# Nanobody substitutions against a Holdemania cold-shock protein

The target was a cold-shock protein from Holdemania, possibly a single domain of it, from a family known for binding single-stranded nucleic acids.

Target sequence: MIKGTVKFFEDKKGYGFIAGDNGVDYFFHWSDLQMEGFKKAEKDQRVTFEVIQGDRGEKAGSVCLEA

The site centred on an aromatic face formed by the target's Phe8, Tyr15, Phe17 and Phe27. Around it lay Lys7, Lys13, a strand running through Gly23, Val24 and Asp25, and a loop carrying Asp55 and Arg56.

The binder was a 126-residue nanobody, numbered here sequentially along its chain and not by an antibody convention.

Starting design: EVQLVESGGGLVQAGDSLRLSCTASGRTSSIETMAWFRQAPGKEREFVSVIYRRSGRTDYADSVRGRFSISADSAKNTVYLQMNSLKPEDTAVYYCAVTSLAFRQREPLPEWFEHWGQGTQVTVSS

The two are predicted to dock like this:
């Protein structure tokens, strides 16, 4: 589990990037958001996520809002 | 604002080499990733190469791997593309692009890039 901050989320295309606390920006799709009703993200939200392998390499998966 | 100016394009023969340059000016301190894309007539813009400012890592499209080399001169805010063993299928307009994202994905999408140059034409005759 890595912590990070949502850098942006593009509502129309359903994707965004998370600025990981490790200094790397991770791609995520809205389907990677784990909470029920959590179908979009907003800039500056604090999240936890897993680094997983996507079609283009490492991305964010299992994205959850920090409590 | 960031402004990008490409140069170095031209008409060459198959097997020749060319070196493209792209100089960034304006508010360049936020640039984390620099890339080259290209677009042949009637085709979509495609990824060519990327360099990540902080790590210095590079990546290439399979079609150019081993023939093209990307490098950067941070002091001059300039990125280069050395193109060796050019083929007619390399004919395209080459675009420089930059973004504030520090990702590690390969073959990044054009929409992830915030600023683009006007392009420089490379034509490779047989």
């Amino acid at each position: 589990m890595i912590k990070g901050t949502v850098k942006f989320f593009e509502d129309k295309k359903g994707y965004g990037f998370i600025a990981g606390d490790n200094g790397v920006d991770y791609f995520f799709h809205w389907s990677d958001l784990q909470m029920e009703g959590f179908k979009k993200a907003e800039k500056d939200q604090r999240v936890t996520f897993e680094v997983i392998q996507g079609d283009r390499g490492e991305k964010a998966g299992s994205v959850c809002l920090e409590a | 604002e960031v402004q990008l100016v490409e140069s170095g394009g031209g008409l060459v023969q198959a097997g020749d080499s060319l070196r493209l340059s792209c100089t960034a000016s304006g508010r360049t301190s936020s640039i984390e990733t620099m890339a080259w894309f290209r677009q042949a007539p009637g085709k979509e813009r495609e990824f060519v190469s990327v360099i990540y400012r902080r790590s210095g890592r590079t990546d290439y499209a399979d079609s150019v791997r081993g023939r093209f080399s990307i490098s950067a001169d941070s002091a001059k805010n300039t990125v280069y593309l050395q193109m060796n063993s050019l083929k007619p299928e390399d004919t395209a307009v080459y675009y420089c692009a930059v973004t504030s994202l520090a990702f590690r994905q390969r073959e990044p999408l054009p929409e992830w890039f915030e600023h683009w140059g006007q392009g420089t034409q490379v034509t490779v005759s047989s």

It met the target through its third binding loop, CDR3, where all the substitutions fell. Each trial was compared with the working design, the highest-ranked sequence up to that point. All structures and binding effects described here were computed, and only experiments could confirm them.

## The aromatic face and its rim

Trial 1, Leu101Pro with Arg104Tyr, ranked far lower than the starting design. The binder's Leu101 had packed against the target's Lys7, Phe8, Phe17 and Asp25, while Arg104 had rested on the target's Val24. The variant had no reliable placement on the target. Proline restricts the backbone and lacks leucine's reach, which may have disturbed the loop.

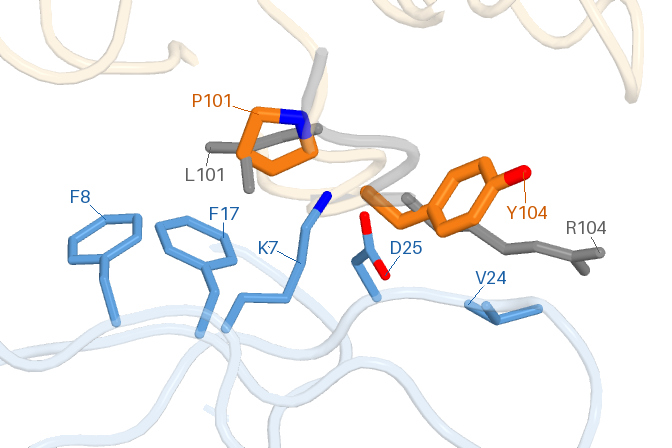
Leu101Pro and Arg104Tyr near the target's Lys7, Phe8, Phe17, Val24 and Asp25, with old side chains in gray, new ones in orange and target residues in blue. In every panel, a dashed line is a polar contact in that particular model; the description keeps to bonds found in a majority of the models.

Trial 2 combined Phe103Lys and Trp112Phe and also ranked far lower. Phe103 had lain against the target's Phe17, and Trp112 had spanned its Tyr15, Phe17 and Phe27. No dependable complex emerged. A charge beside the aromatic face and a smaller ring over it could each have weakened the packing.

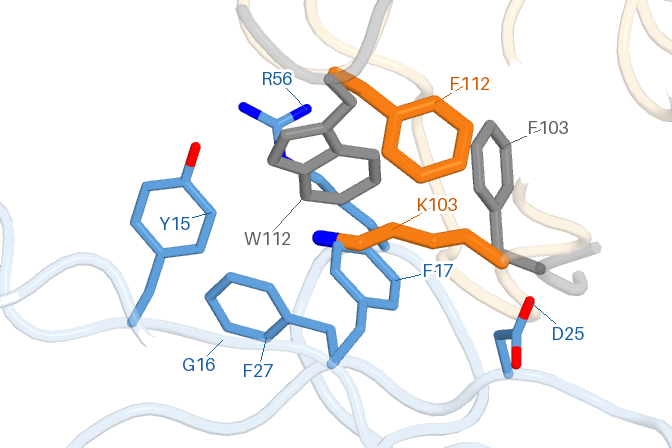
Trp112Phe and Phe103Lys, laid onto the earlier design's pose, with the target's Tyr15, Phe17, Asp25, Phe27 and Arg56.

Leu101Tyr and Arg104Gly, in trial 3, ranked far lower, with the binder's position unresolved. Tyrosine put a rigid, polar-tipped ring where leucine had fitted beside the target's Phe8 and Phe17. Glycine removed the side chain that had covered the target's Val24, so either change could have been costly.

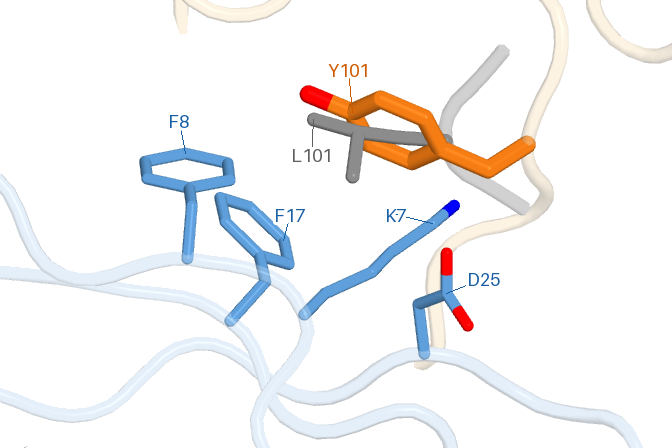
Leu101Tyr beside the target's Lys7, Phe8, Phe17 and Asp25.

In trial 4, Arg106Gly with Glu111Asn ranked far lower and gave no trustworthy binding geometry. Arg106 had packed on the target's Arg56 and hydrogen-bonded to the backbone of Asp55 and Arg56, whereas Glu111 had only grazed the target's Lys13 and Tyr15. Losing the arginine seemed the likelier cause, since it had more contact to give up.

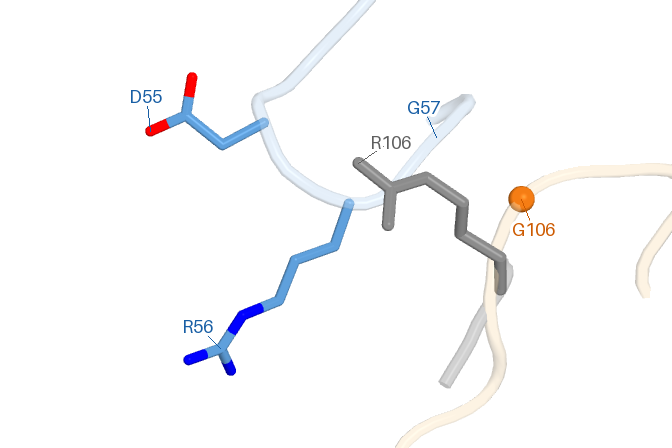
Arg106Gly beside the target's Asp55, Arg56 and Gly57.

Trial 5 introduced Leu101Phe and Arg104Phe and ranked lower, though less severely than the earlier variants. Both new side chains were hydrophobic, a reasonable match in principle for the target's Phe17 and Val24, yet the pose was uncertain. Shape may have mattered as much as hydrophobicity at 101.

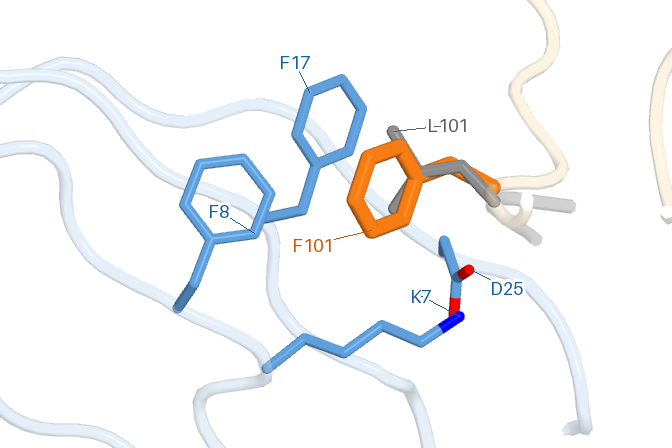
Leu101Phe with the target's Lys7, Phe8, Phe17 and Asp25.

The pairing of Leu101His and Arg106Lys in trial 6 ranked far lower and left the complex poorly defined. Histidine brought a polar ring to leucine's place on the aromatic face. Lysine kept the positive charge beside the target's Asp55 but lacked arginine's flat guanidinium group, which can both stack and donate hydrogen bonds.

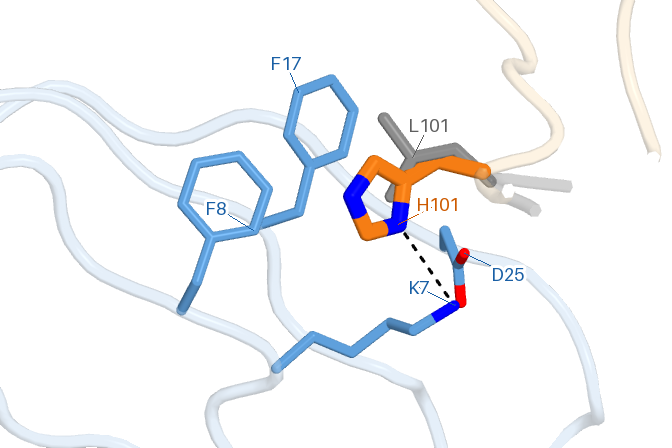
Leu101His near the target's Lys7, Phe8, Phe17 and Asp25.

Trial 7 made the substitutions Leu101Trp, Phe103Ser and Leu109Arg, and ranked far lower, without a credible pose. Tryptophan may have crowded position 101, and serine gave up the ring that had met the target's Phe17. Leu109 had packed on the target's Arg56, so arginine there risked charge repulsion.

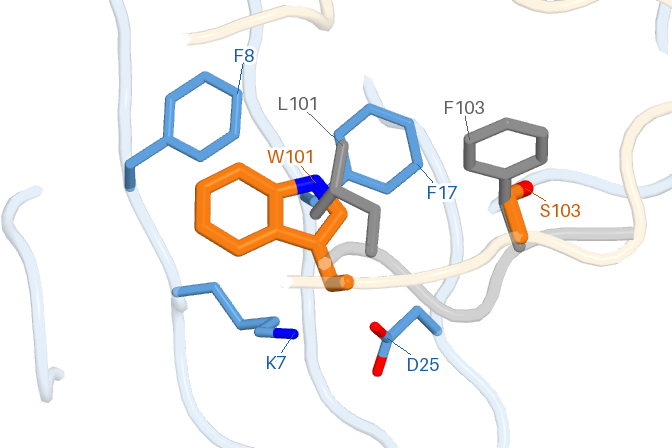
Leu101Trp and Phe103Ser with the target's Lys7, Phe8, Phe17 and Asp25.

Ala102Lys, Glu111Gln and Trp112Met together ranked far lower in trial 8, where the binder again found no settled position. Ala102 had used its backbone to hydrogen-bond with the target's Asp25, something lysine could in principle also do. Glutamine removed a negative charge near the target's Lys13, and methionine probably covered less of the aromatic face than tryptophan's broad ring had.

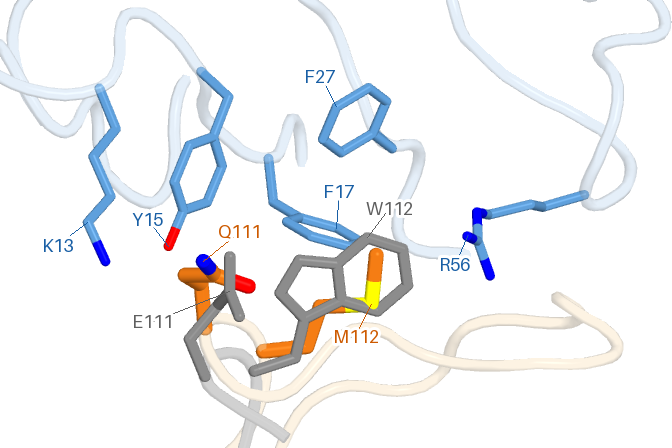
Trp112Met and Glu111Gln with the target's Lys13, Tyr15, Phe17, Phe27 and Arg56.

## Along the Gly23–Asp25 strand

Trial 9, Ala102Asn with Phe103Met, ranked higher and became the working design. Asn102 kept the backbone hydrogen bonds to the target's Asp25 and added a bond to the backbone of Gly23. Met103 only brushed the target's Phe17 and Asp25, where phenylalanine had packed on Phe17. The extra bond offered a plausible explanation, as an asparagine amide suits exposed backbone, but neither substitution was tested alone.

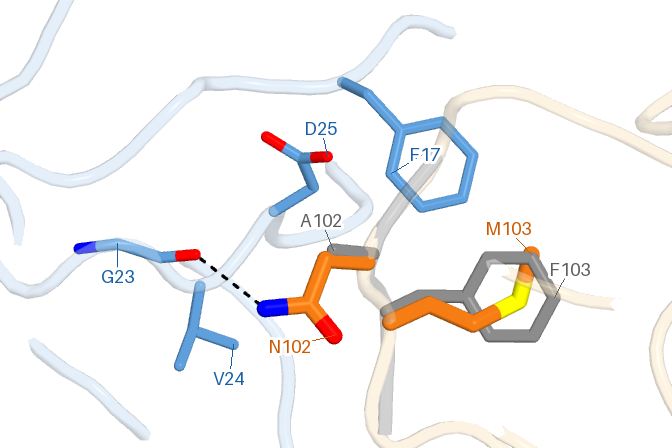
Ala102Asn and Phe103Met with the target's Phe17, Gly23, Val24 and Asp25.

Trial 10 brought in Asn102Asp, Arg106Ser and Glu111Leu and ranked far lower. Asp102 retained the bonds to the target's Asp25 but lost the one to Gly23, consistent with a carboxylate being unable to donate a hydrogen bond. Ser106 kept the backbone pairing with the target's Arg56 but lost the packing on it and the bond to Asp55. Leu111 gained packing on the target's Tyr15, which apparently did not compensate.

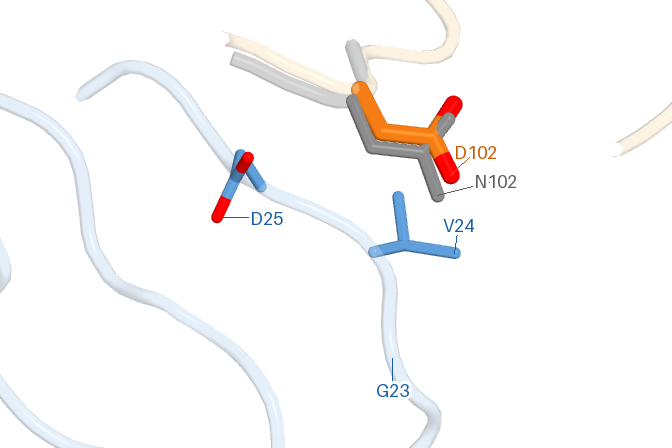
Asn102Asp beside the target's Gly23, Val24 and Asp25.

With Arg104Tyr and Leu109Pro, trial 11 ranked lower. The new residues kept their predecessors' target partners, Val24 and Arg56 respectively. Elsewhere in the binder, Met103 settled onto the target's Phe17 and Leu101 lost its packing on Phe8. These contacts did not clearly explain the drop. Because Tyr104 was compatible with a pose here, Leu101Pro became the stronger suspect in trial 1.

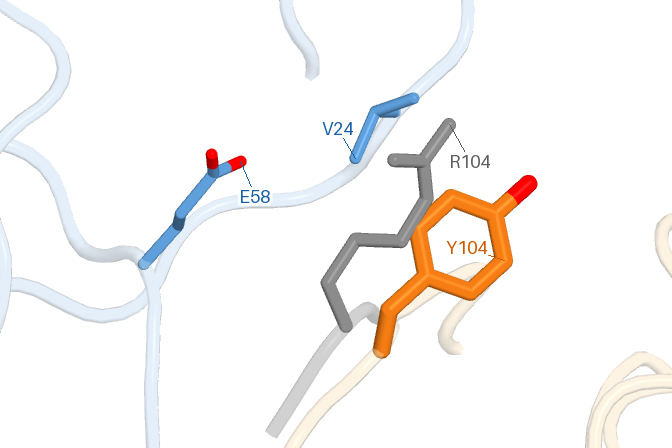
Arg104Tyr with the target's Val24 and Glu58.

## Around Phe27 and Lys7

Ser100Asp, Arg104Phe and Gln105Tyr ranked higher in trial 12, and all were carried forward. Gln105 had packed only on the target's Arg56 in the working design. Tyr105 reached the target's Phe17, Phe27, Arg56, Gly57 and Glu58, and hydrogen-bonded to the backbone of Phe27 and Glu58. A ring with a hydroxyl suited this meeting of aromatic surface and exposed backbone.

Asp100 kept the backbone bond to the target's Lys7 while placing a negative charge nearby, and Phe104 stayed on Val24. As in trial 11, Met103 gained packing on Phe17 and Leu101 lost Phe8, so those shifts alone did not decide the ranking. Tyr105 looked like the main contributor, although it was never isolated.

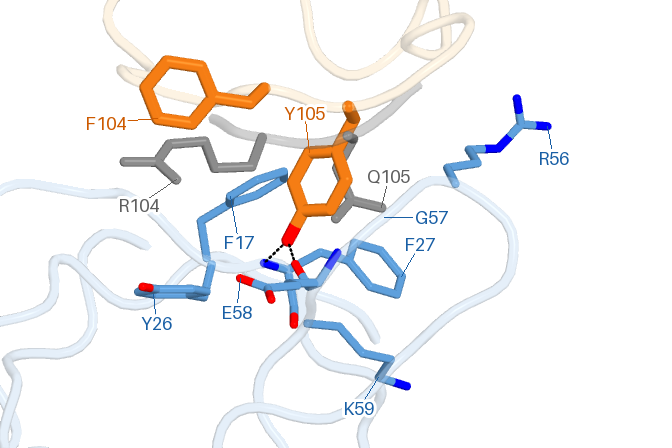
Gln105Tyr and Arg104Phe with the target's Phe17, Phe27, Arg56, Gly57 and Glu58.

Trial 13, comprising Asn102Thr, Met103Val and Leu109Tyr, ranked far lower and yielded no reliable complex. Threonine and valine are short and branch close to the backbone, so they may have missed the target's Gly23 and Phe17 or strained the loop. The effect of tyrosine beside the target's Arg56 could not be separated from theirs.

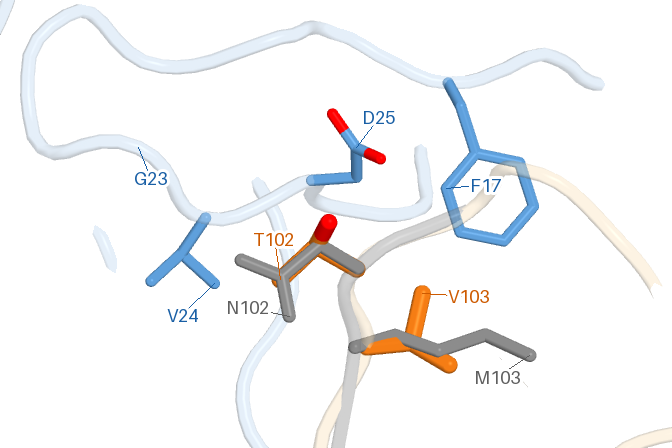
Asn102Thr and Met103Val with the target's Phe17, Gly23, Val24 and Asp25.

In trial 14, Asp100Phe, Leu101Phe and Tyr105Lys ranked far lower, and the binder's placement became uncertain. The substitutions removed the acid near the target's Lys7 and again exchanged Leu101 for a ring. They also replaced tyrosine's broad contact with a flexible positive side chain close to the target's Arg56, a probable mismatch in both shape and charge.

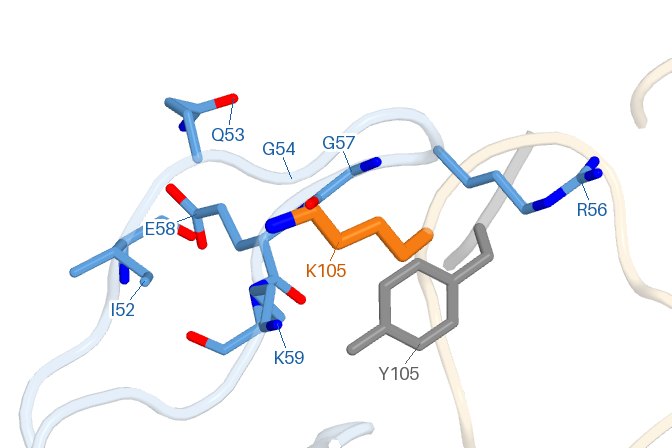
Tyr105Lys, laid onto the earlier design's pose, with the target's Arg56, Gly57, Glu58 and Lys59.

## The Arg56 loop and the flanks of the site

Trial 15 paired Leu109Asp with Pro110Ala and ranked higher, giving a new working design. Asp109 formed a salt bridge with the target's Arg56, where leucine had simply packed. Position 110 had no persistent target contact before or after, but the binder's unchanged Glu111 gained a salt bridge with the target's Lys13. Charge pairing probably helped, and removing the proline may have let the loop adjust.

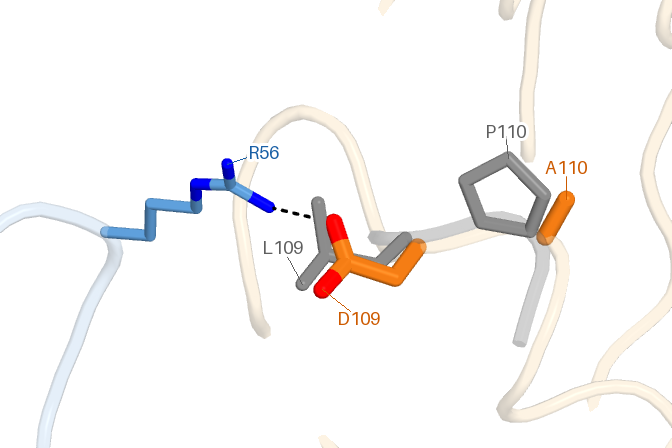
Leu109Asp and Pro110Ala with the target's Arg56.

Leu101Arg, Asn102Gly and Arg106Asn ranked far lower in trial 16, with no well-defined pose. Arginine brought a positive charge to a position that had packed on the target's Lys7, Phe17 and Asp25. Glycine lacked the amide thought to reach the target's Gly23, and asparagine was probably too short to reproduce Arg106's contacts with Asp55 and Arg56.

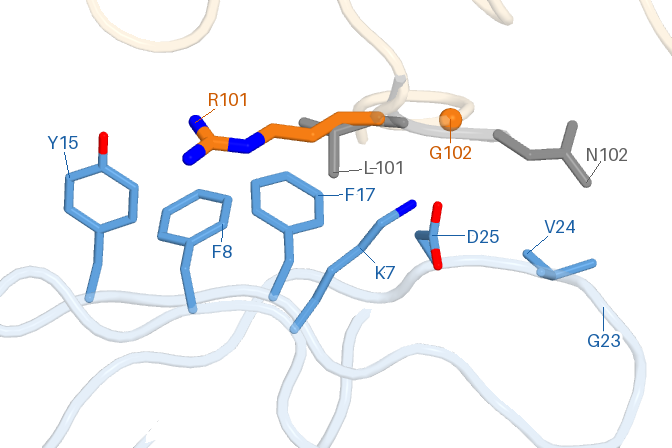
Leu101Arg and Asn102Gly, laid onto the earlier design's pose, with the target's Lys7, Phe8, Phe17, Gly23, Val24 and Asp25.

## The complete interface

The design from trial 15 was the best overall and ranked far higher than the start. It carried Ser100Asp, Ala102Asn, Phe103Met, Arg104Phe, Gln105Tyr, Leu109Asp and Pro110Ala. Its interface was predicted with confidence and included a salt bridge between the binder's Asp100 and the target's Lys7.

Final design: EVQLVESGGGLVQAGDSLRLSCTASGRTSSIETMAWFRQAPGKEREFVSVIYRRSGRTDYADSVRGRFSISADSAKNTVYLQMNSLKPEDTAVYYCAVTDLNMFYREPDAEWFEHWGQGTQVTVSS

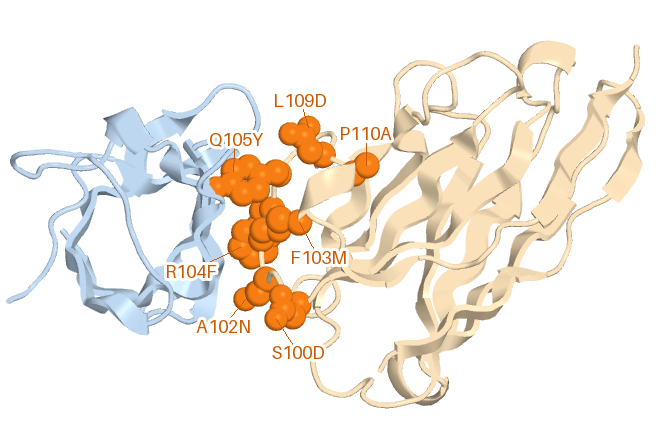
The whole final complex, with the target in pale blue, the binder in pale orange and side chains that differ from the start as orange spheres.

## What the target wanted from a binder

The predictions favored a hydrophobic centre, with the binder's Leu101, Met103, Tyr105 and Trp112 gathered on the target's Phe17 and its neighbours, and Phe104 on Val24. Hydrogen bonds held the edges: Asn102 along the target's Gly23–Asp25 strand, Tyr105 to the backbone of Phe27 and Glu58, and Arg106 and Glu107 along the Asp55–Arg56 loop. Acidic side chains at binder positions 100, 109 and 111 complemented the target's Lys7, Arg56 and Lys13 respectively.

The predictions disfavored every variant that replaced Leu101, Arg106 or Trp112, as well as those that gave up Asn102 or Tyr105. Variants with a short or charged side chain at 103, or a new positive charge at 105 or 109, also ranked lower. Since substitutions always came in groups, these preferences remained inferences about individual positions.